Nanobody edits against general stress protein 26

The target was general stress protein 26 from Bacilli: MDALQTAKQILDHSNVGTMATVYKGKPHSRYMTFFHDELTLYTATSKDTDKVDELQNNPYTHILIGYDGDGVGDTYLEILGETTVSDDESMKEKVWNEKLEGWFEGPDDPKLVILKISPQSMRVMNKKGQAPQEVTL

The starting nanobody, numbered sequentially like the target, was: EVQLVESGGGLVQAGGSLRLSCVASGIDLEEDMVAWYRQPPGNERDWVATILRGETKYADSVKGRFTVSRDNAKNTLYLQMNSLEPEDTATYYCWDFDVQIWGQGTLVTVSS

The predicted pose of the binder on its target:
């Protein structure tokens, strides 16, 4: 299976990954739940969080996704991405449910934002017996 | 592993008080969007209280009686529940919006 197909399979089966941002020249990371369209990643959050402030100052992010703690051969993706803070209405509707009414006024609340992560590089990591494999974007 | 564990539920008479705890591991409560919800028997889960960047919000049904707070050193979210009413009977959960996970819940039963 080539690197592109492996990357798509990882994204299809793994929703939770780490997302690193830059804060005052230092890394800052947290877990996020992602969804994807092809190789573009998306995650929803509030505009009123540290991660959004950090990404508005420096849009670059680094993501690791797919590692389950199984060691050698537990293949994962490494992604260098550029993040856009988006208020795309269709994506905000897709993530909306009424339990979010404690956080937001509705699916069109400007505080509910989508982080769109456009990959600049992507590598398949930890494939047994193989060096990191670049994914053709 | 990302996990939320609620505790502190129990049986209490109307007018009584309880304090619930939600201990987080694998996430930072100072960073993540975590809030209290409750599910009354036979009903949907309803939002109860949110704390984000030091600001608190409450459902109308609990305003003035419940207080949400956070201890960042213990990575723990609290819900202080005072003047409890039978209508407060529910399983109480915390939920992390960023990773989309629930805790297991803790049952609160308020008797007349």
């Amino acid at each position: 299976m080539d690197a592109l197909q492996t990357a798509k399979q990882i994204l299809d089966h793994s929703n939770v990954g780490t997302m690193a941002t830059v804060y005052k020249g230092k890394p800052h990371s947290r877990y996020m739940t992602f969804f994807h369209d092809e190789l573009t990643l998306y995650t929803a959050t509030s505009k009123d969080t540290d991660k959004v402030d950090e990404l508005q100052n420096n849009p670059y992010t680094h993501i690791l996704i797919g590692y389950d703690g199984d060691g050698v051969g537990d293949t994962y993706l490494e992604i260098l991405g550029e993040t856009t803070v988006s208020d795309d209405e269709s994506m905000k509707e897709k993530v909306w449910n009424e339990k979010l009414e404690g956080w937001f006024e509705g699916p069109d609340d400007p505080k509910l934002v989508i982080l769109k992560i456009s990959p600049q590089s992507m590598r398949v990591m930890n494939k047994k017996g193989q060096a990191p494999q670049e994914v053709t974007l | 592993e990302v996990q939320l564990v609620e505790s502190g539920g129990g049986l209490v008479q109307a007018g009584g008080s309880l304090r619930l705890s939600c201990v987080a591991s694998g996430i930072d409560l100072e960073e993540d969007m975590v809030a209290w919800y409750r599910q009354p028997p036979g009903n949907e889960r309803d939002w109860v209280a949110t704390i984000l960047r030091g600001e608190t919000k409450y459902a109308d049904s609990v305003k003035g009686r419940f207080t949400v707070s956070r201890d960042n050193a213990k990575n723990t979210l609290y819900l202080q529940m005072n003047s409890l009413e039978p209508e407060d009977t529910a399983t109480y959960y915390c939920w992390d919006f960023d990773v989309q996970i629930w805790g297991q819940g803790t049952l609160v039963t308020v008797s007349s």

All structures were computer models, and every effect on binding was predicted from them rather than measured.

1. Tyrosine in place of Lys57 (CDR2), with methionine in place of Phe97 (CDR3), was predicted to impair binding severely. Lys57 had hydrogen-bonded to the backbone of target Gly102, and Phe97 had rested against target Ala44, Thr45 and Leu100. The candidate had no reliable placement, so either the lost charge or the lost ring could have mattered.

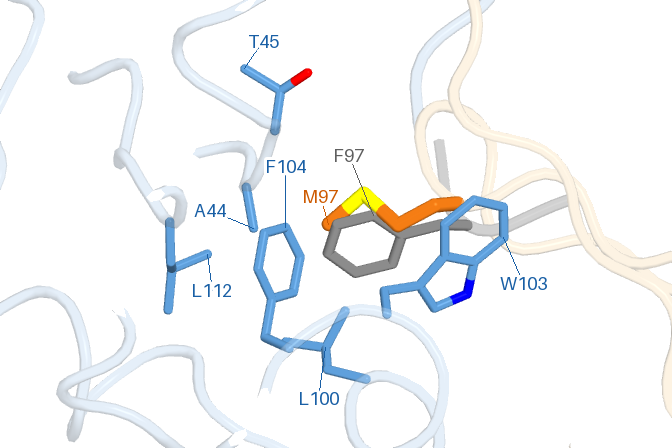
Methionine in place of Phe97 near target Ala44, Thr45 and Leu100, with the old side chain gray, the new one orange and target residues blue. Only one of the repeated predictions is pictured each time, with dashes for its possible hydrogen bonds; the text follows the consensus of the predictions, so the two can differ.

2. With phenylalanine in place of Leu52 (CDR2) and alanine in place of Phe97, predicted binding was greatly impaired, and no dependable complex emerged. Leu52 had touched target Trp103. A larger ring may have crowded that spot, while alanine may have left a gap beside target Leu100.

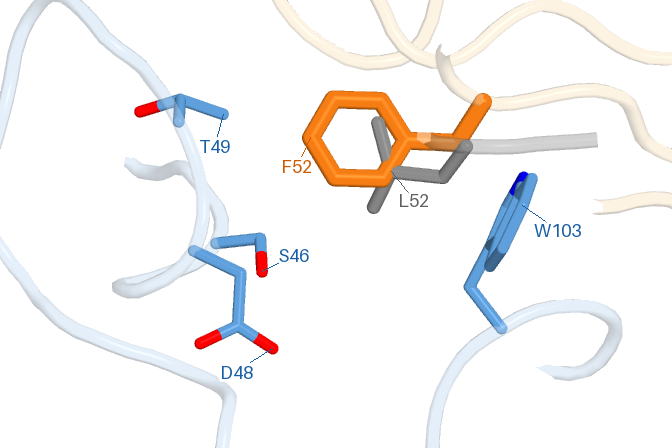
Phenylalanine in place of Leu52, near target Thr49 and Trp103.

3. Leucine in place of Thr50 and glutamine in place of Arg53, both in CDR2, were predicted to impair binding. Leucine kept threonine's contact with target Trp103 and added Gly102. Neutral glutamine, however, lost arginine's salt bridges to target Asp50 and Asp53 and its hydrogen bonds to the Asp48 and Thr49 backbone. That was a plausible cost, though neither edit was isolated.

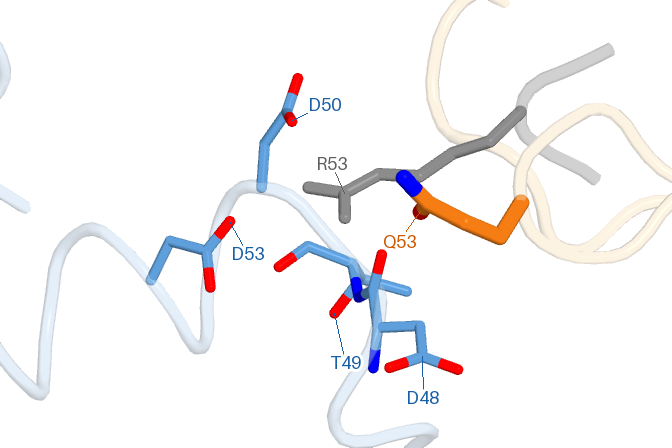
Glutamine in place of Arg53, near target Asp48, Asp50 and Asp53.

4. A large impairment of binding was predicted for tyrosine in place of Arg53 with methionine in place of Lys57. The model could not settle on a complex. Two positive charges were gone, including the one facing the target's aspartates, and methionine could not replace lysine's hydrogen bond to target Gly102.

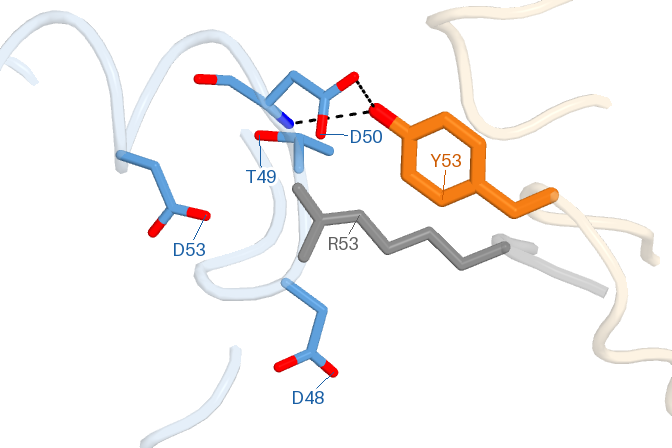
Tyrosine in place of Arg53, near target Asp48, Asp50 and Asp53.

5. Histidine in place of Asp32 (CDR1) and tyrosine in place of Phe97 were together predicted to impair binding sharply. Asp32 had only grazed target Arg30 and Tyr31, and tyrosine retained the ring at 97. With no trustworthy new arrangement to inspect, the contacts did not explain the loss.

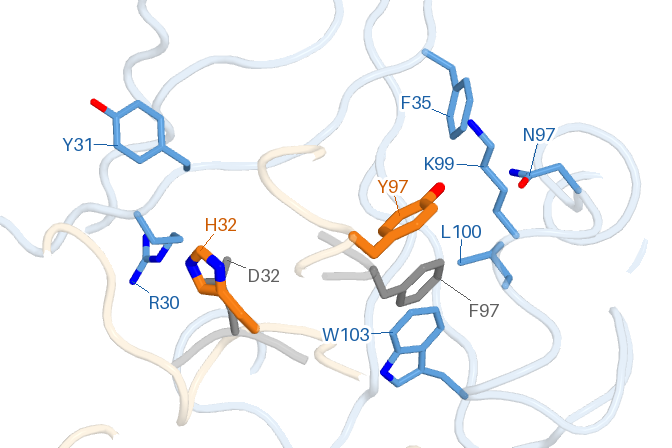
Tyrosine in place of Phe97 and histidine in place of Asp32, with target Arg30, Tyr31, Leu100 and Trp103.

6. Valine in place of Leu52, plus glutamine in place of Val99 (CDR3), was predicted to impair binding heavily, leaving the nanobody's position uncertain. Val99 had lain against target Tyr31 and Met32, with its backbone bonded to Thr33. Long, polar glutamine may have fitted poorly there, or the shorter valine at 52 may have fallen short of target Trp103.

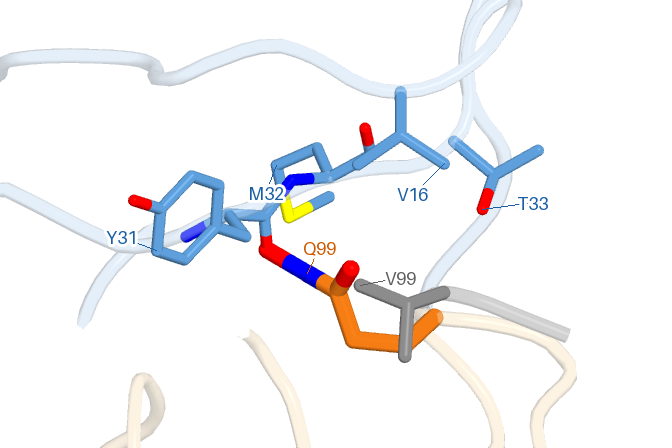
Glutamine in place of Val99, near target Tyr31, Met32 and Thr33.

7. Serine in place of Thr50, on its own, was predicted to improve binding and became the running best. Serine kept the contact with target Trp103, touched Gly102 and hydrogen-bonded to its backbone. Dropping threonine's methyl group probably let the hydroxyl approach more closely. Elsewhere, binder Ile27 reached target Tyr31, and binder Glu31 traded a salt bridge with target Arg30 for a hydrogen bond to the Asp50 backbone.

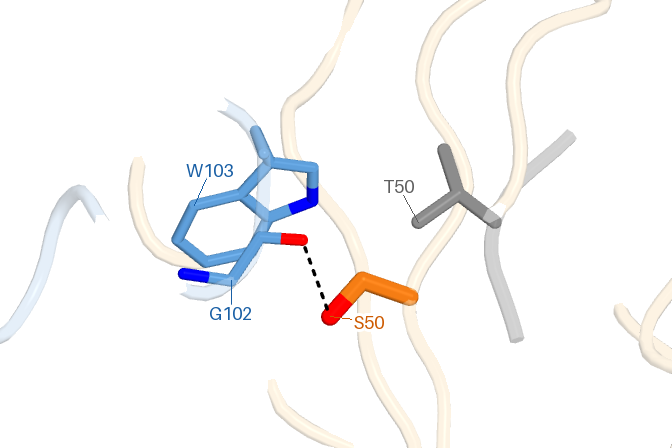
Serine in place of Thr50, beside target Gly102 and Trp103.

8. Glutamine in place of Lys57 and isoleucine in place of Trp95 (CDR3) were predicted to impair binding greatly and gave no credible complex. In the running best, Lys57 bonded to the backbone of target Glu101 and Phe104 and lay against Trp103, which binder Trp95 only brushed. Neutral glutamine may have held that backbone less well, although the missing tryptophan could also have contributed.

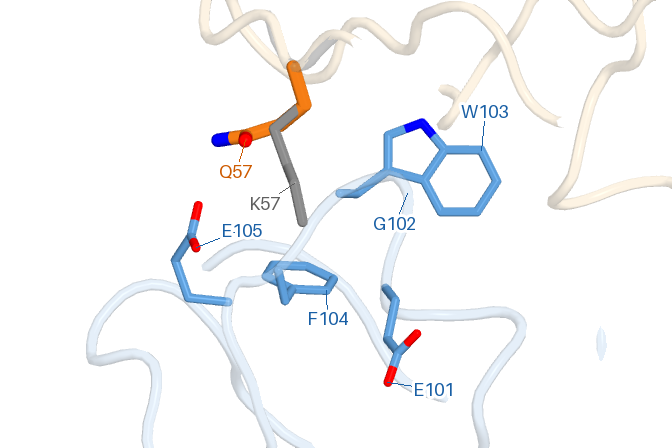
Glutamine in place of Lys57, overlaid on the earlier design's pose, near target Glu101, Trp103 and Phe104.

9. Predicted binding was severely impaired by tyrosine in place of Arg53 with aspartate in place of Lys57. No placement was convincing. Tyrosine could not keep arginine's salt bridge to target Asp50, and aspartate brought negative charge toward target Glu101 and Glu105, which probably repelled it.

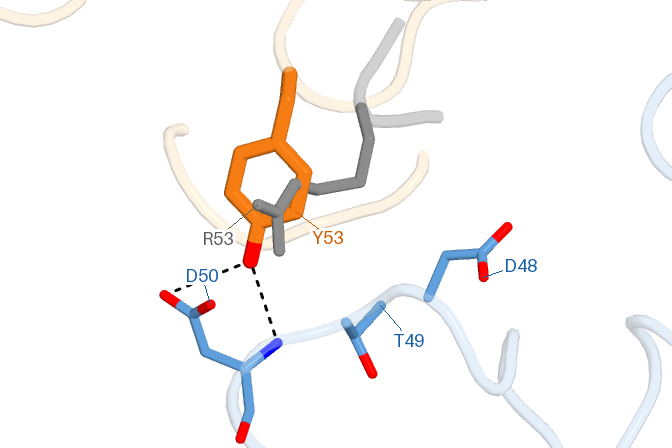
Tyrosine in place of Arg53, near target Asp48, Thr49 and Asp50.

10. Valine in place of Ala35 (CDR1), combined with proline in place of Gln100 (CDR3), was predicted to impair binding badly, with no reliable complex. Ala35 had sat at the edge of target Trp103, and Gln100 had touched target Val16. Valine may have been too bulky, or proline may have distorted the CDR3 backbone running alongside target Thr33.

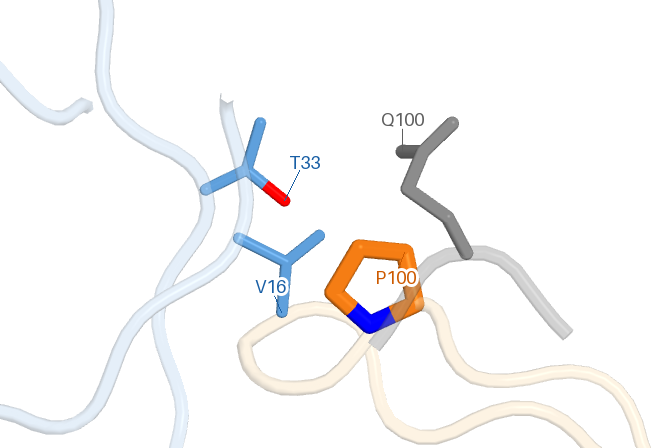
Proline in place of Gln100, near target Val16 and Thr33.

11. Lysine in place of Met33 (CDR1) was enough for a large predicted impairment of binding. Methionine had nestled among target Leu100, Trp103 and Phe104, whereas the lysine candidate could not be placed with confidence. Burying a charge in this hydrophobic cluster was the likely penalty.

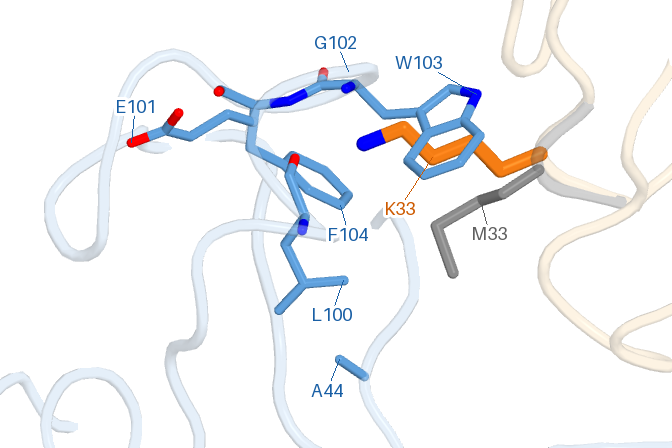
Lysine in place of Met33, overlaid on the earlier design's pose, near target Leu100, Trp103 and Phe104.

12. Phenylalanine in place of Ile27 (CDR1) and tyrosine in place of Phe97 were predicted to improve binding, and both entered the running best. Phe27 touched target Tyr31, as isoleucine had. Tyr97 kept phenylalanine's contacts, by then with target Thr33, Lys99, Leu100 and Trp103, and added a hydrogen bond to target Asn97. Either edit could have helped. The result suggested that candidate 5 had suffered from His32 or from its different background, rather than from tyrosine itself.

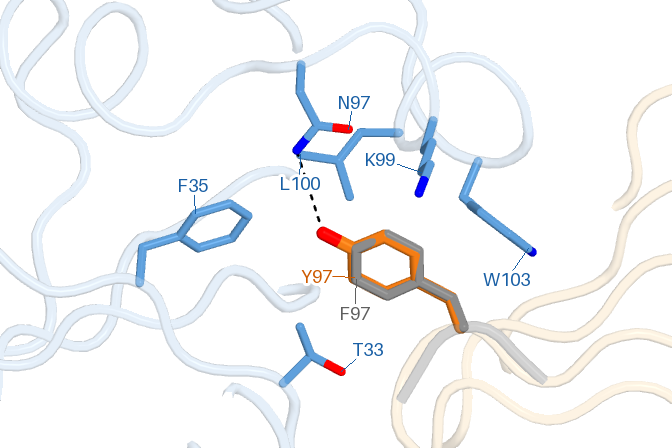
Tyrosine in place of Phe97, near target Asn97, Leu100 and Trp103.

13. Methionine in place of Glu55 (CDR2), with glutamate in place of Asp98 (CDR3), was predicted to impair binding greatly. Methionine still touched target Lys111 but lost the salt bridge. Glu98 touched target Met32 and still hydrogen-bonded with Thr33, yet the backbone-to-backbone bond disappeared. Binder Ala35 also left target Trp103, and Tyr97 left target Lys99, suggesting a wider loosening.

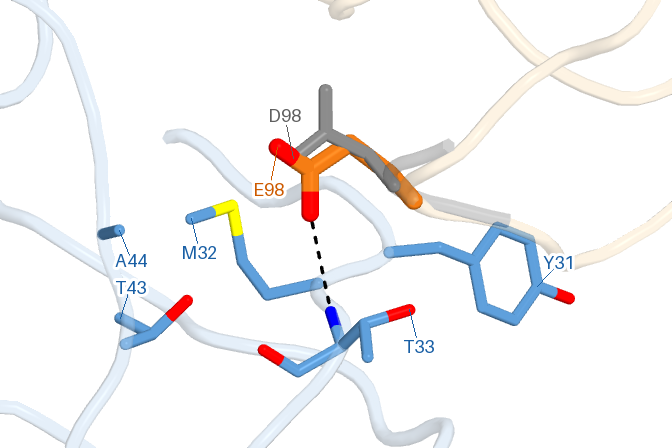
Glutamate in place of Asp98, near target Met32 and Thr33.

14. For histidine in place of Glu31 (CDR1) and tyrosine in place of Trp95, the prediction was severely impaired binding, without a well-defined complex. Glu31 had formed a salt bridge with target Lys51 and bonded to the Asp50 and Lys51 backbone, which largely neutral histidine probably could not reproduce. Trp95 had made little contact, but its replacement remained a possible cause.

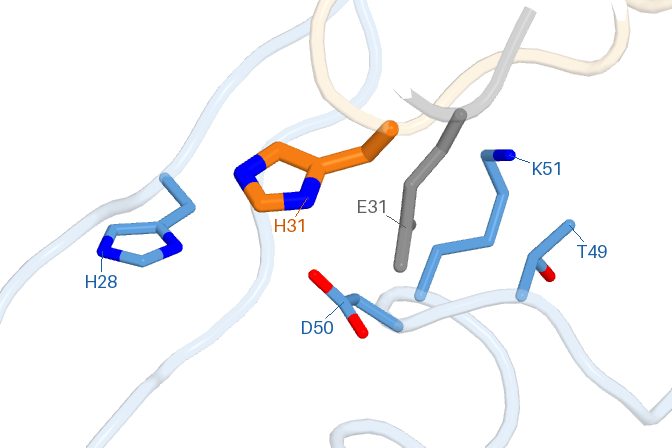
Histidine in place of Glu31, near target Thr49, Asp50 and Lys51.

15. Tyrosine in place of Phe27 and alanine in place of Val99 were predicted to improve binding, making this candidate the running best. Both positions still touched target Tyr31, so their own contacts did not explain the gain. A small shift may have helped: binder Glu30 gained a hydrogen bond to target His28, and Glu31 and Trp95 settled against target Lys51 and Lys99, respectively. Binder Leu52 lost touch with target Ser46, and Arg53 with the Asp48 backbone.

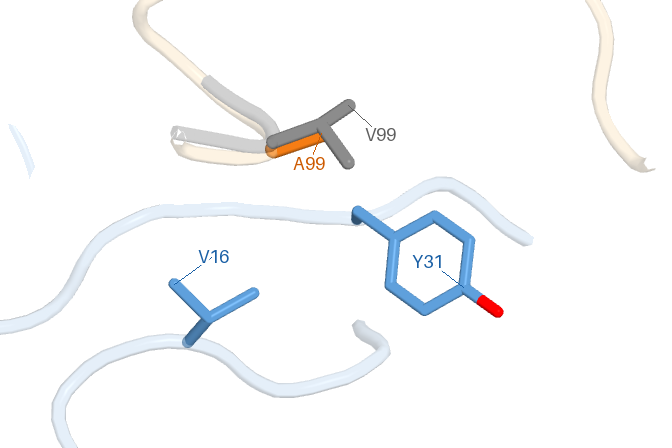
Alanine in place of Val99, near target Val16 and Tyr31.

16. Phenylalanine in place of Ile51 (CDR2) and asparagine in place of Asp98 were predicted to impair binding. Position 51 kept its backbone bond to target Trp103, and Asn98 kept aspartate's contacts while adding a hydrogen bond to the target Thr33 backbone. The cost may have arisen farther away, where binder Glu30 lost its bond to target His28 and Glu31 its salt bridge to target Lys51.

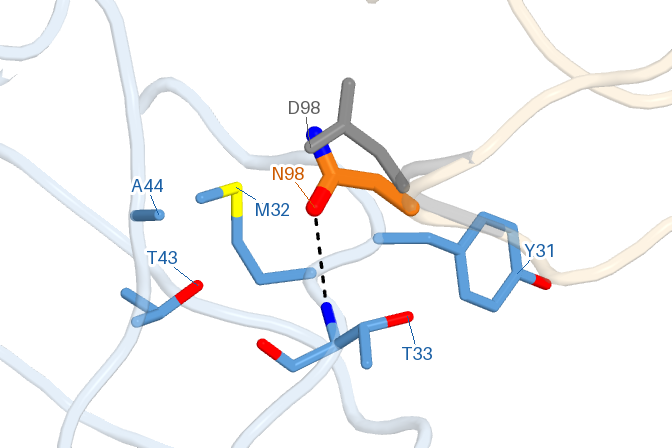
Asparagine in place of Asp98, near target Met32 and Thr33.

17. Lysine in place of Arg53 was predicted to leave binding essentially unchanged, and the running best kept arginine. Lysine preserved the salt bridge to target Asp50 and added contact with Thr49, suggesting that charge mattered more here than shape.

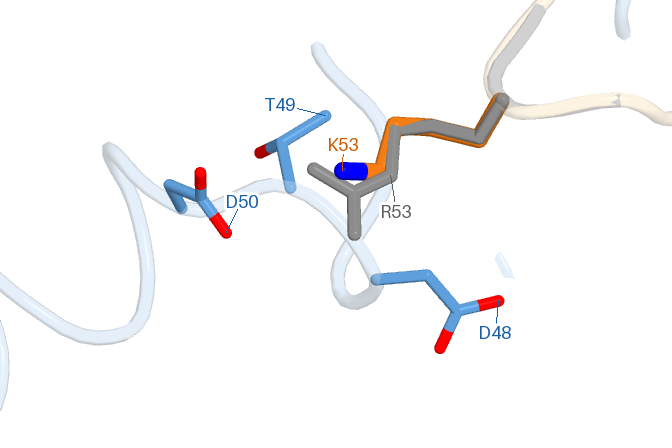
Lysine in place of Arg53, near target Asp48, Thr49 and Asp50.

The best design overall was candidate 15, carrying Tyr27, Ser50, Tyr97 and Ala99. It had a confidently modelled interface and was predicted to bind far better than the start.

Its sequence was: EVQLVESGGGLVQAGGSLRLSCVASGYDLEEDMVAWYRQPPGNERDWVASILRGETKYADSVKGRFTVSRDNAKNTLYLQMNSLEPEDTATYYCWDYDAQIWGQGTLVTVSS

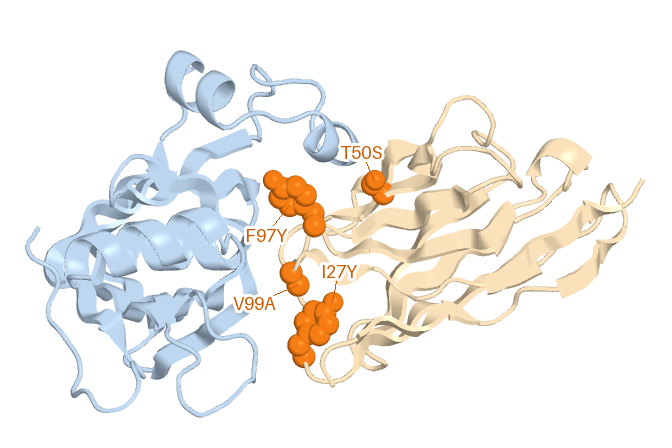
The final complex, with the target pale blue, the binder pale orange and the side chains that differ from the start as orange spheres.

The predictions favored a binder that surrounded target Leu100, Trp103 and Phe104 with hydrophobic side chains, notably Met33, Leu52, Trp95 and Tyr97, the last also bonding to target Asn97. They favored a small hydroxyl at binder position 50 for the target Gly102 backbone, and an aromatic at 27 with a small residue at 99 beside target Tyr31. Binder Asp98 paired its backbone with target Thr33.

Around this core, the preferred charges were Glu31 for target Lys51, arginine or lysine at 53 for Asp50, Glu55 for Lys111, and Lys57 for Glu105 and the nearby backbone. The clearest thing to avoid was lysine at binder position 33. Removing the flanking charges, replacing Asp98, losing the ring at 97 or placing proline at 100 also looked unfavorable, though each was tested only alongside another edit.